A tryptophan on a short helical stretch is the landmark of this site on an H-type lectin domain-containing protein from Paracoccus alkanivorans. Around it lie loops bearing acidic residues, serines and histidines. The binder is an antibody Fv. Every structure, contact and outcome described here is computed, not measured.

Target sequence: MKDIVEIQHDQEQTLVGELQILSATGELFNHVDEGLPMWASHGDRSVRVDVVFRTPFKESPVVTLGLTGIDSAHDQNLRFWLAARNVTPTGFTIECNTWDDTHIARAAISWHAIGAANPAA

Starting design: VH: EVKLVESGGGLVKPGGSLKLSCTASGITLSEYMFSWVRQIPEKRLEWVASIDGTGNTYYPDSVKGRFTISRDNVRNILYLQMSSLRSEDTALYYCARLYKPGYWGQGTLVTVSS VL: DIVMTQAAFSNPVTLGTSASISCRSTKSLLIYRDKNFLYWYLQKPGQSPQLLIYQGSKRFSGVPDRFSSSGSGTDFTLRISRVEAEDVGVYYCAQLLHPTFTFGGGTKLEIK

The two are predicted to dock like this:
């Protein structure tokens, strides 16, 4: 079973003093084309996507997430819960949950990670 | 290469039972929605069961309560358990992934006859 | 149930000319912005069905560009330009609106 996919978003780096900001925007998933569970199922469902930071932080950063696009079936309530999980100096996991009769075809995401820059990097 | 091979078809009397198998190679059944579709010779296709990647099952009213789709994830085999068979269930039964990329087996014939 | 309706036979066509096959559903298949849950399958003589068109108008990989599908909502048309002998078979439309699926009765392509 394939619950976690590593996505290669183009990450932007900004340095502000001793802080590093990494960010990216891109597709989170497309489940409609191949009939995958965010679309072609019901009940509790999740997509988990691993992010590997292009440049590690000195310590675990603060991560913020936001959907920048969502495409769902028009005849039901939209239900989702977005979270950053397992935040470390080297990466984190994006988790998008849905439940009940919600069908989500596609989603796009933007994330930012802010933390102490690694002086060796 | 993906390959789907059905087996278990045969002659059965009305009211009887039969279990079909579909052995999959080159694809993991538990990752996708898979279906059974039947075809009366030279007639229309009819969907009869699906199982999705999370294990939920779906049936049309015509077979609900009589047919059960299941899978063995270790052996990568899809099943269709048919019970209370009727003459109108006579058909060639396909194992299929209907969504893209659209894989179909070659079918196994079920004949329900007195 | 969503009923999918097709004529059983196309108008016979000469090799190298165009053919059109119609499909109608009793309910709109337009579920989200730009996609219709309408699929086309071809069953060549003695073979299992194969996918031609998915989600209304997208050609599956390896399907020649002489196959195209148009329409939206309830009325759809599969068009085959420059028909070849290997295009002979039965064309099925299908709706794949989870959780129930239905097929049209199939349209046999005839070449004169």
């Amino acid at each position: 079973m394939k619950d976690i996919v590593e996505i290669q978003h183009d990450q932007e780096q900004t340095l502000v003093g001793e802080l590093q900001i990494l960010s990216a925007t891109g597709e989170l998933f497309n489940h409609v084309d191949e009939g995958l569970p965010m679309w072609a199922s019901h009940g509790d469902r999740s997509v988990r996507v691993d992010v590997v930071f292009r440049t590690p932080f000195k310590e675990s950063p603060v991560v913020t997430l936001g959907l920048t696009g969502i495409d769902s079936a028009h005849d039901q309530n939209l239900r989702f819960w977005l979270a950053a999980r397992n935040v470390t100096p080297t990466g984190f996991t994006i988790e998008c949950n849905t439940w009940d009769d919600t069908h989500i075809a596609r989603a796009a995401i933007s994330w930012h990670a802010i933390g102490a820059a690694n002086p060796a990097a | 290469e993906v390959k789907l091979v059905e087996s278990g078809g045969g002659l059965v009397k009305p009211g009887g039972s039969l279990k079909l198998s579909c052995t999959a190679s080159g694809i993991t059944l538990s990752e996708y929605m898979f279906s059974w579709v039947r075809q009366i010779p030279e007639k229309r296709l009819e969907w009869v069961a699906s199982i999705d990647g999370t294990g939920n099952t779906y049936y049309p009213d015509s077979v609900k309560g009589r047919f059960t789709i299941s899978r063995d994830n270790v052996r990568n085999i899809l099943y269709l358990q048919m019970s209370s068979l009727r003459s109108e269930d006579t058909a060639l039964y396909y194992c299929a992934r209907l969504y893209k990329p659209g894989y179909w087996g070659q079918g196994t014939l079920v004949t329900v006859s007195s | 149930d969503i009923v999918m309706t097709q004529a059983a036979f196309s108008n016979p066509v000469t090799l190298g000319t165009s053919a059109s096959i119609s499909c109608r559903s009793t309910k709109s298949l337009l579920i989200y912005r730009d996609k219709n849950f309408l699929y086309w399958y071809l069953q060549k003589p003695g073979q299992s069905p194969q996918l031609l068109i998915y989600q209304g108008s997208k050609r599956f990989s390896g399907v020649p560009d002489r196959f195209s599908s148009s329409g939206s909502g309830t009325d759809f048309t599969l068009r085959i330009s420059r028909v070849e002998a290997e295009d002979v078979g039965v064309y099925y439309c299908a709706q794949l609106l989870h959780p129930t699926f239905t097929f049209g009765g199939g349209t046999k392509l005839e070449i004169k």

H: and L: mark heavy- and light-chain residues, while target residues have no prefix. Numbering is sequential along each chain and follows no antibody scheme.

In the starting model, L:Phe37 rests against that tryptophan, Trp39. CDR-H2 gathers around Ser41 and His42, CDR-H3 lies along Asp33 to Gly35, and L:Tyr32 reaches Asp71.

Round 1 makes the change H:D52Q in CDR-H2, and the design comes out behind in the prediction. H:Asp52 sits against Ser41 and hydrogen-bonds to it, whereas the glutamine variant has no reliable placement on the target. A short carboxylate is a good partner for a serine, and the longer, neutral amide probably cannot match its geometry.

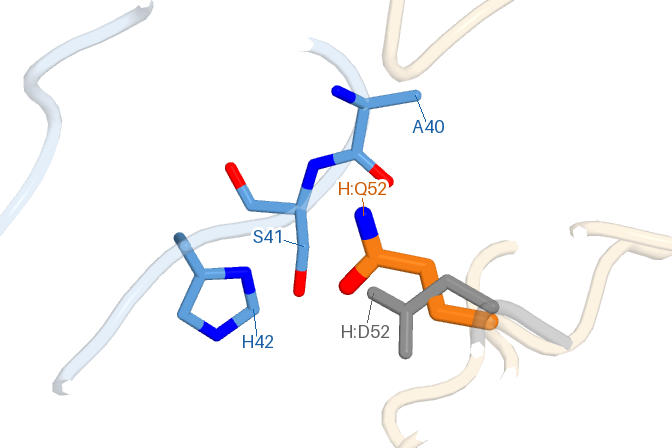
H:D52Q laid onto the earlier pose beside Ala40, Ser41 and His42, with the old side chain gray, the new one orange and target residues blue. Throughout, dashed lines are the polar contacts of just the one model drawn; the text counts only contacts that most of the models share.

Round 2 combines H:T54N, H:K100S and L:F101Y. Predicted affinity decreases. Beforehand, H:Thr54 in CDR-H2 touches Pro37 and hydrogen-bonds to Ser41, H:Lys100 in CDR-H3 lies against Asp33, and L:Phe101 in CDR-L3 has no steady partner. The variant's pose is uncertain. Losing threonine's methyl group or the positive charge near Asp33 could each matter.

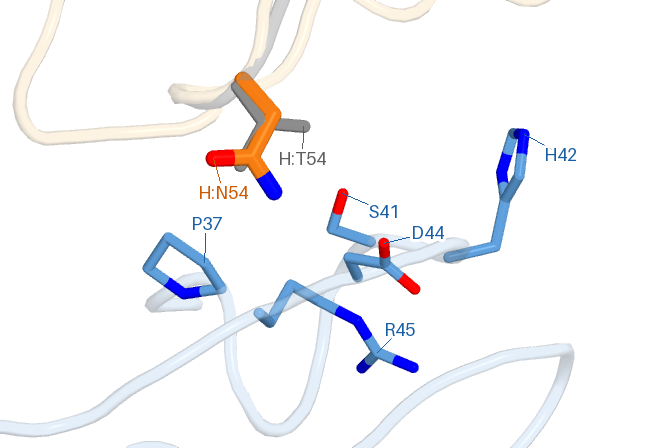
H:T54N overlaid on the earlier pose, near Pro37, Ser41 and His42.

In round 3, H:R97Y, L:I31L and L:Y32G together make the modelled interaction weaker. H:Arg97 in CDR-H3 only grazes Glu34, as L:Ile31 in CDR-L1 does Trp39, while L:Tyr32 leans on Asp71. No dependable complex emerges afterwards. Glycine removes a ring and may loosen the loop, but its share of the loss is unknown.

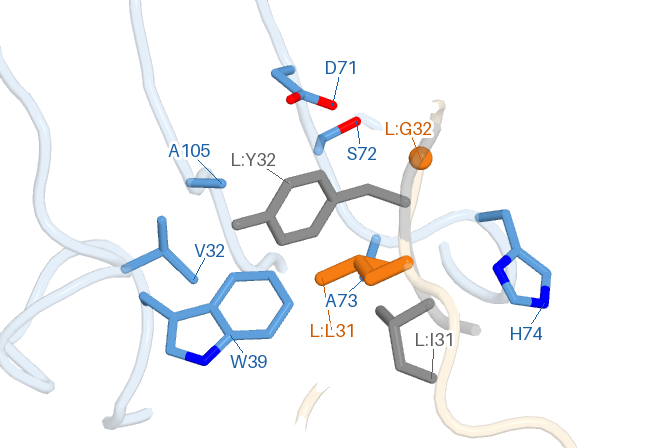
L:I31L and L:Y32G on the earlier pose, with Trp39, Asp71 and His74.

Round 4 tries H:D52S, H:Y58L and H:Y99L, a set that is expected to hurt. It replaces the hydrogen-bond partners of Ser41 and His42 at H:52 and H:58, along with the CDR-H3 ring covering Glu34, Gly35 and Ala40. The new contacts cannot be assigned. A flat ring plausibly suits the exposed backbone around a glycine better than branched leucine does.

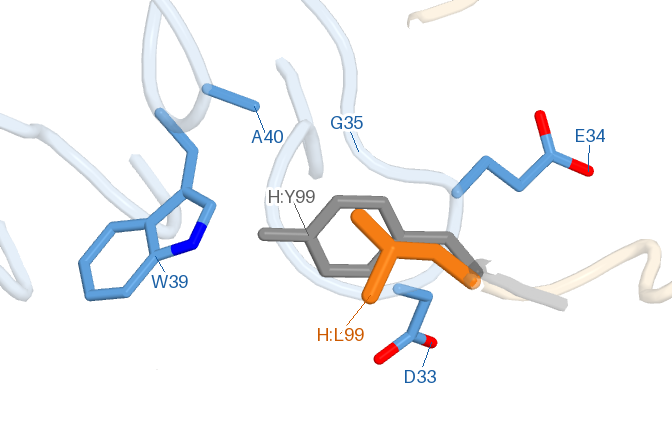
H:Y99L placed on the earlier pose beside Glu34, Gly35 and Ala40.

Round 5 tests L:Y32Q alone, and the change is predicted to be harmful. The tyrosine lies against Asp71; with glutamine, the binder finds no clear position. Since glutamine can also form hydrogen bonds, the missing feature is probably the broad, rigid aromatic surface.

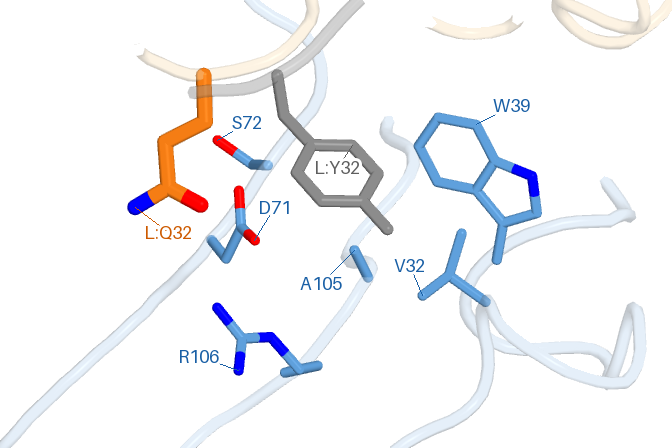
L:Y32Q with Val32, Trp39, Asp71 and Ala105.

With H:N56Q, L:K58Y and L:H98K in round 6, predicted affinity decreases. H:Asn56 hydrogen-bonds to Ser41 and the His42 backbone, L:Lys58 in CDR-L2 forms a salt bridge with Asp33, and L:His98 in CDR-L3 touches Ala40 and Ser41. The variant gives no trustworthy pose. Tyrosine cannot keep the salt bridge and glutamine may overreach, though neither is tested separately.

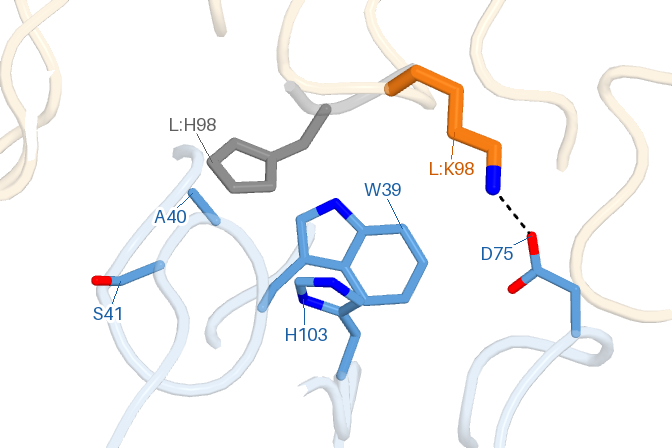
L:H98K near Trp39, Ala40, Ser41 and His103.

Round 7 brings H:D52M, L:Y32F and L:F37L, and comes out behind the starting design in the prediction. The changes remove the carboxylate at Ser41, the hydroxyl of the ring at Asp71, and the ring against Val32 and Trp39. Where the replacements sit is unresolved. The result fits a need for aspartate at H:52 without establishing it.

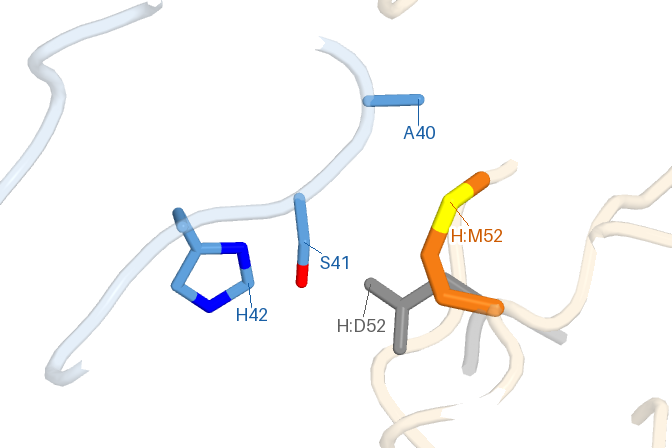
H:D52M beside Ala40, Ser41 and His42.

Round 8 makes the single change L:I31A in CDR-L1, and the modelled interaction gets much stronger. Where isoleucine only brushes Trp39, alanine packs against it and forms a backbone-to-backbone hydrogen bond with His74. Nearby, L:Arg33 gains a salt bridge with Asp71, while L:His98 leaves Ala40 and Ser41. The likely explanation is that a small side chain lets the whole loop approach closely enough for its backbone and neighbours to engage. This becomes the best design so far.

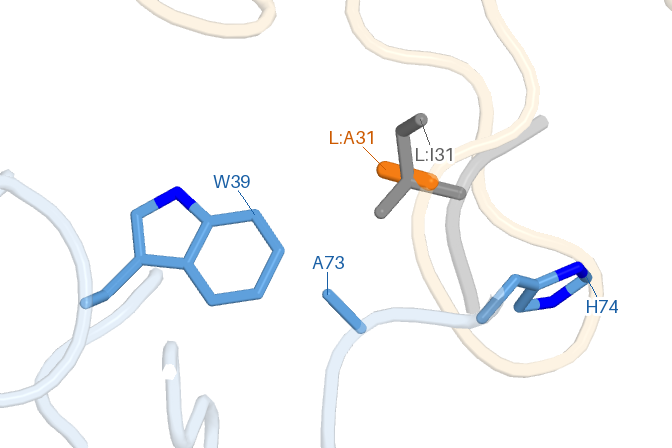
L:I31A with Trp39, Ala73 and His74.

Round 9 adds H:Y58F, L:F37H and L:H98Q to that design, and predicted affinity decreases sharply. Phenylalanine lacks the hydroxyl that H:Tyr58 can offer His42, histidine brings polarity to the contact with Val32 and Trp39, and glutamine replaces a ring now resting on Trp39 and His103. Without a reliable pose, the cause stays open.

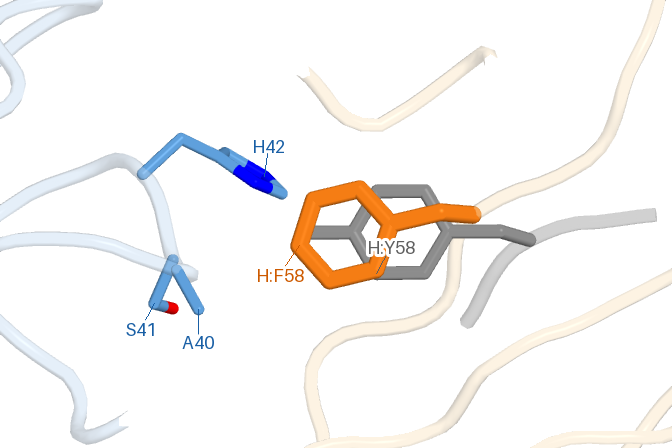
H:Y58F near Ala40, Ser41 and His42.

In round 10, H:D52I, L:A31I and L:H98N come out far behind in the prediction. The hydrogen-bonding side chain at Ser41 becomes nonpolar, the ring against His103 disappears, and bulk returns beside Trp39. The new arrangement is uncertain. Undoing round 8 could explain much of the loss, although the other changes may contribute.

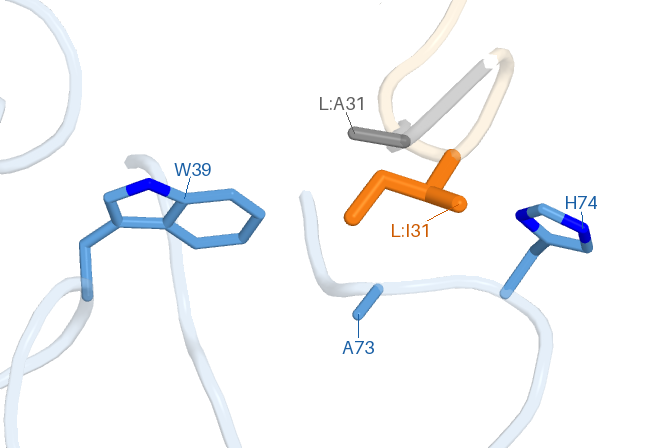
L:A31I with Trp39, Ala73 and His74.

Round 11 tries L:R33L in CDR-L1, which is predicted to be harmless but brings no clear gain. Arginine forms a salt bridge with Asp71 and a hydrogen bond from its backbone to His74, yet sits near the like-charged Arg106. Leucine keeps only the packing against Asp71, and H:Lys100 gains a salt bridge with Asp33. That bridge and the relief of repulsion may offset the lost bonds. The best design so far keeps arginine.

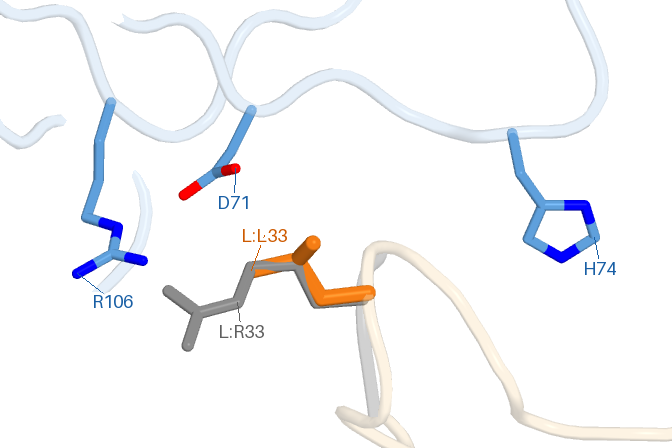
L:R33L among Asp71, His74 and Arg106.

Round 12 combines H:N56G, L:Y32T and L:F37Y, and the modelled interaction gets much weaker. Glycine removes the amide that bonds to Ser41 and His42. L:Tyr32 by now spans Val32, Trp39, Asp71 and Ala105, probably more than threonine can cover, and tyrosine at L:37 adds a hydroxyl near Val32 and Trp39. The variant cannot be placed well enough to separate these effects.

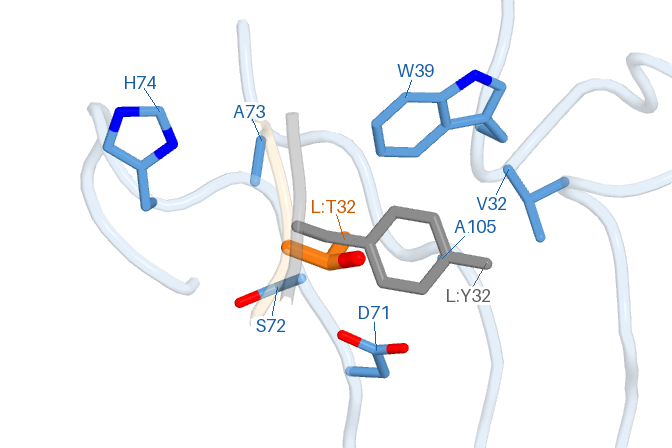
L:Y32T with Val32, Trp39, Asp71 and Ala105.

Round 13 makes the change L:F60D in CDR-L2, which is expected to hurt badly. Neither residue keeps up a contact with the target, but a salt bridge between H:Arg97 and Glu34 is lost. The effect appears indirect: a new negative charge may compete for the arginine or repel the acidic Asp33 and Glu34.

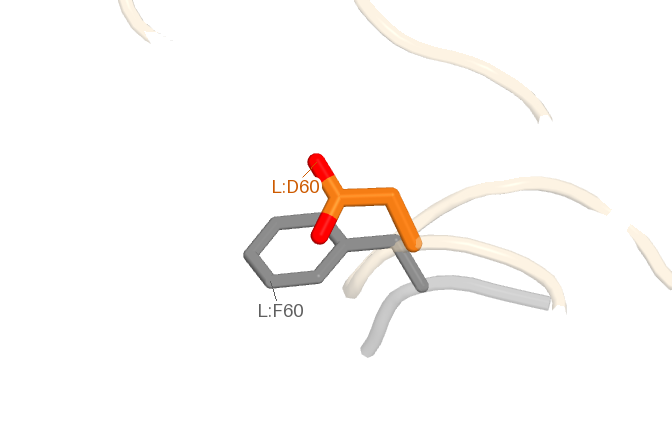
L:F60D, with no target residue close enough to draw.

Round 14 introduces H:Y32V, H:Y58L and L:N36H, and predicted affinity increases. In CDR-H1, valine keeps the contact with Leu36 but drops a hydrogen bond to Lys2. H:Leu58 gives up His42, and L:36 in CDR-L1 has no steady partner before or after. The gains lie elsewhere: backbone hydrogen bonds join H:Met33 to Gly35 and H:Lys100 to Asp33, and H:Tyr99 reaches Trp39. The heavy chain may be settling more closely, though no single change can take the credit. All three are carried forward.

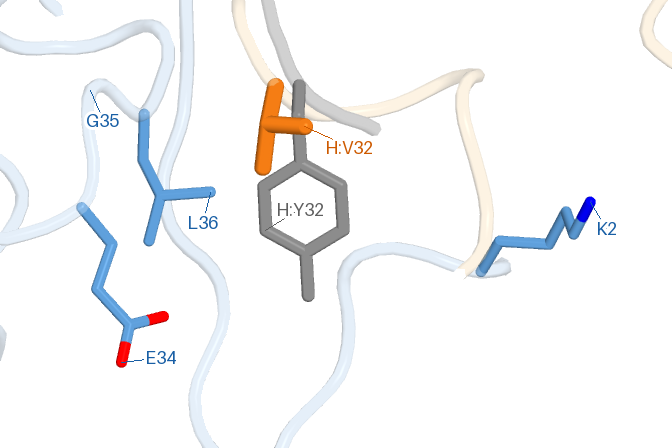
H:Y32V beside Lys2, Gly35 and Leu36.

Round 15 tests H:M33Y, H:D52I and H:K100S, which together are predicted to be very harmful. H:Met33 in CDR-H1 touches Ala40, H:Asp52 bonds to Ser41, and H:Lys100 lies along Asp33. No credible pose remains to show whether the backbone bonds from round 14 survive. Tyrosine may crowd Ala40, and isoleucine's side chain cannot hydrogen-bond to Ser41.

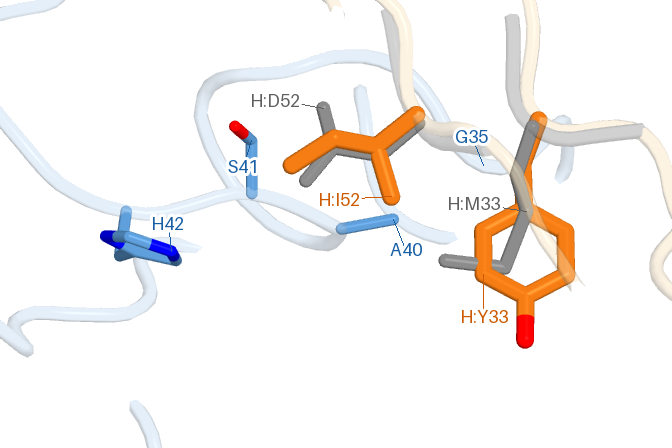
H:D52I and H:M33Y laid onto the earlier pose, with Gly35, Ala40 and Ser41.

In round 16, H:V32Y, L:F37S and L:F60A come out ahead in the prediction. The restored H:Tyr32 still touches Leu36, L:Ser37 lets go of Val32 and Trp39, and L:Ala60 has no lasting contact. L:His98 now hydrogen-bonds to His42 and packs against it and His103. Meanwhile H:Met33 and H:Arg97 lose hydrogen bonds to the backbones of Gly35 and Glu34, and H:Tyr99 leaves Trp39. This mixed exchange does not clearly explain the gain. Tolerance of alanine at L:60 does suggest that round 13 suffers from the added charge more than the missing ring. The set is kept in the best design so far.

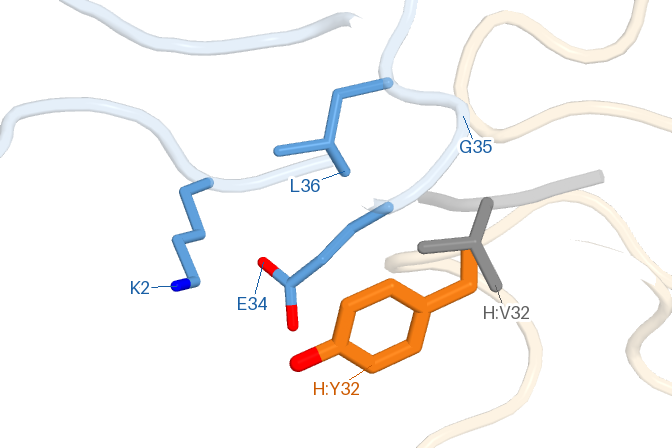
H:V32Y beside Lys2, Gly35 and Leu36.

Round 17 applies H:K100R, L:A31L and L:R33K, and predicted affinity decreases steeply. H:Arg100 keeps the backbone bond to Asp33 and adds a salt bridge with Glu34, and H:Tyr99 regains Trp39. However, L:Leu31 only skims Val32 and Trp39 and lacks the bond to His74, while L:Lys33 fails to hold Asp71. L:Leu30 also loses His74, and L:Tyr32 loses Val32. Bulk at L:31 probably pushes the loop away, in line with round 8, though the lysine may share the blame.

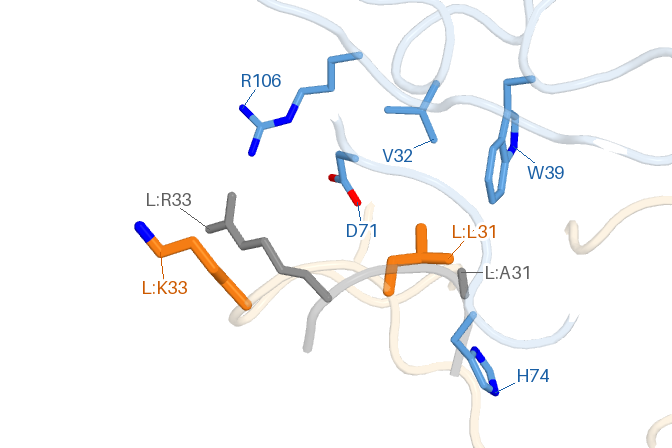
L:A31L and L:R33K with Trp39, Asp71 and His74.

The overall best is the round 16 design, which comes out far ahead of the start in the prediction and has a confidently modelled interface. It carries H:Y58L, L:I31A, L:N36H, L:F37S and L:F60A.

Final design: VH: EVKLVESGGGLVKPGGSLKLSCTASGITLSEYMFSWVRQIPEKRLEWVASIDGTGNTLYPDSVKGRFTISRDNVRNILYLQMSSLRSEDTALYYCARLYKPGYWGQGTLVTVSS VL: DIVMTQAAFSNPVTLGTSASISCRSTKSLLAYRDKHSLYWYLQKPGQSPQLLIYQGSKRASGVPDRFSSSGSGTDFTLRISRVEAEDVGVYYCAQLLHPTFTFGGGTKLEIK

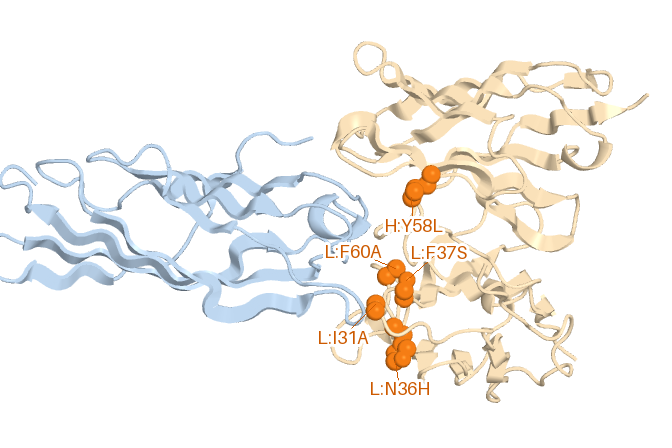
The whole final complex, with the target pale blue, the binder pale orange and side chains that differ from the start as orange spheres.

Above all, the predictions favor a CDR-L1 that lies close to Trp39 and His74. That calls for a small residue, alanine, at L:31, so that the loop's backbone can bond to His74, and for tyrosine at L:32 to span Val32, Trp39, Asp71 and Ala105. At L:33, either arginine or leucine serves against Asp71.

Around Ser41 and His42, the favored designs keep the short polar side chains of H:Asp52, H:Thr54 and H:Asn56, of which only the aspartate is tested alone, with L:His98 meeting His42 and His103. Along Asp33 to Gly35, they keep the flat ring of H:Tyr99 and the positive charges of H:Arg97, H:Lys100 and L:Lys58. The rings at H:58, L:37 and L:60 appear dispensable, at least in the combinations that were kept. The predictions argue against bulk at L:31, loss of the ring at L:32, replacement of H:Asp52 and a negative charge at L:60.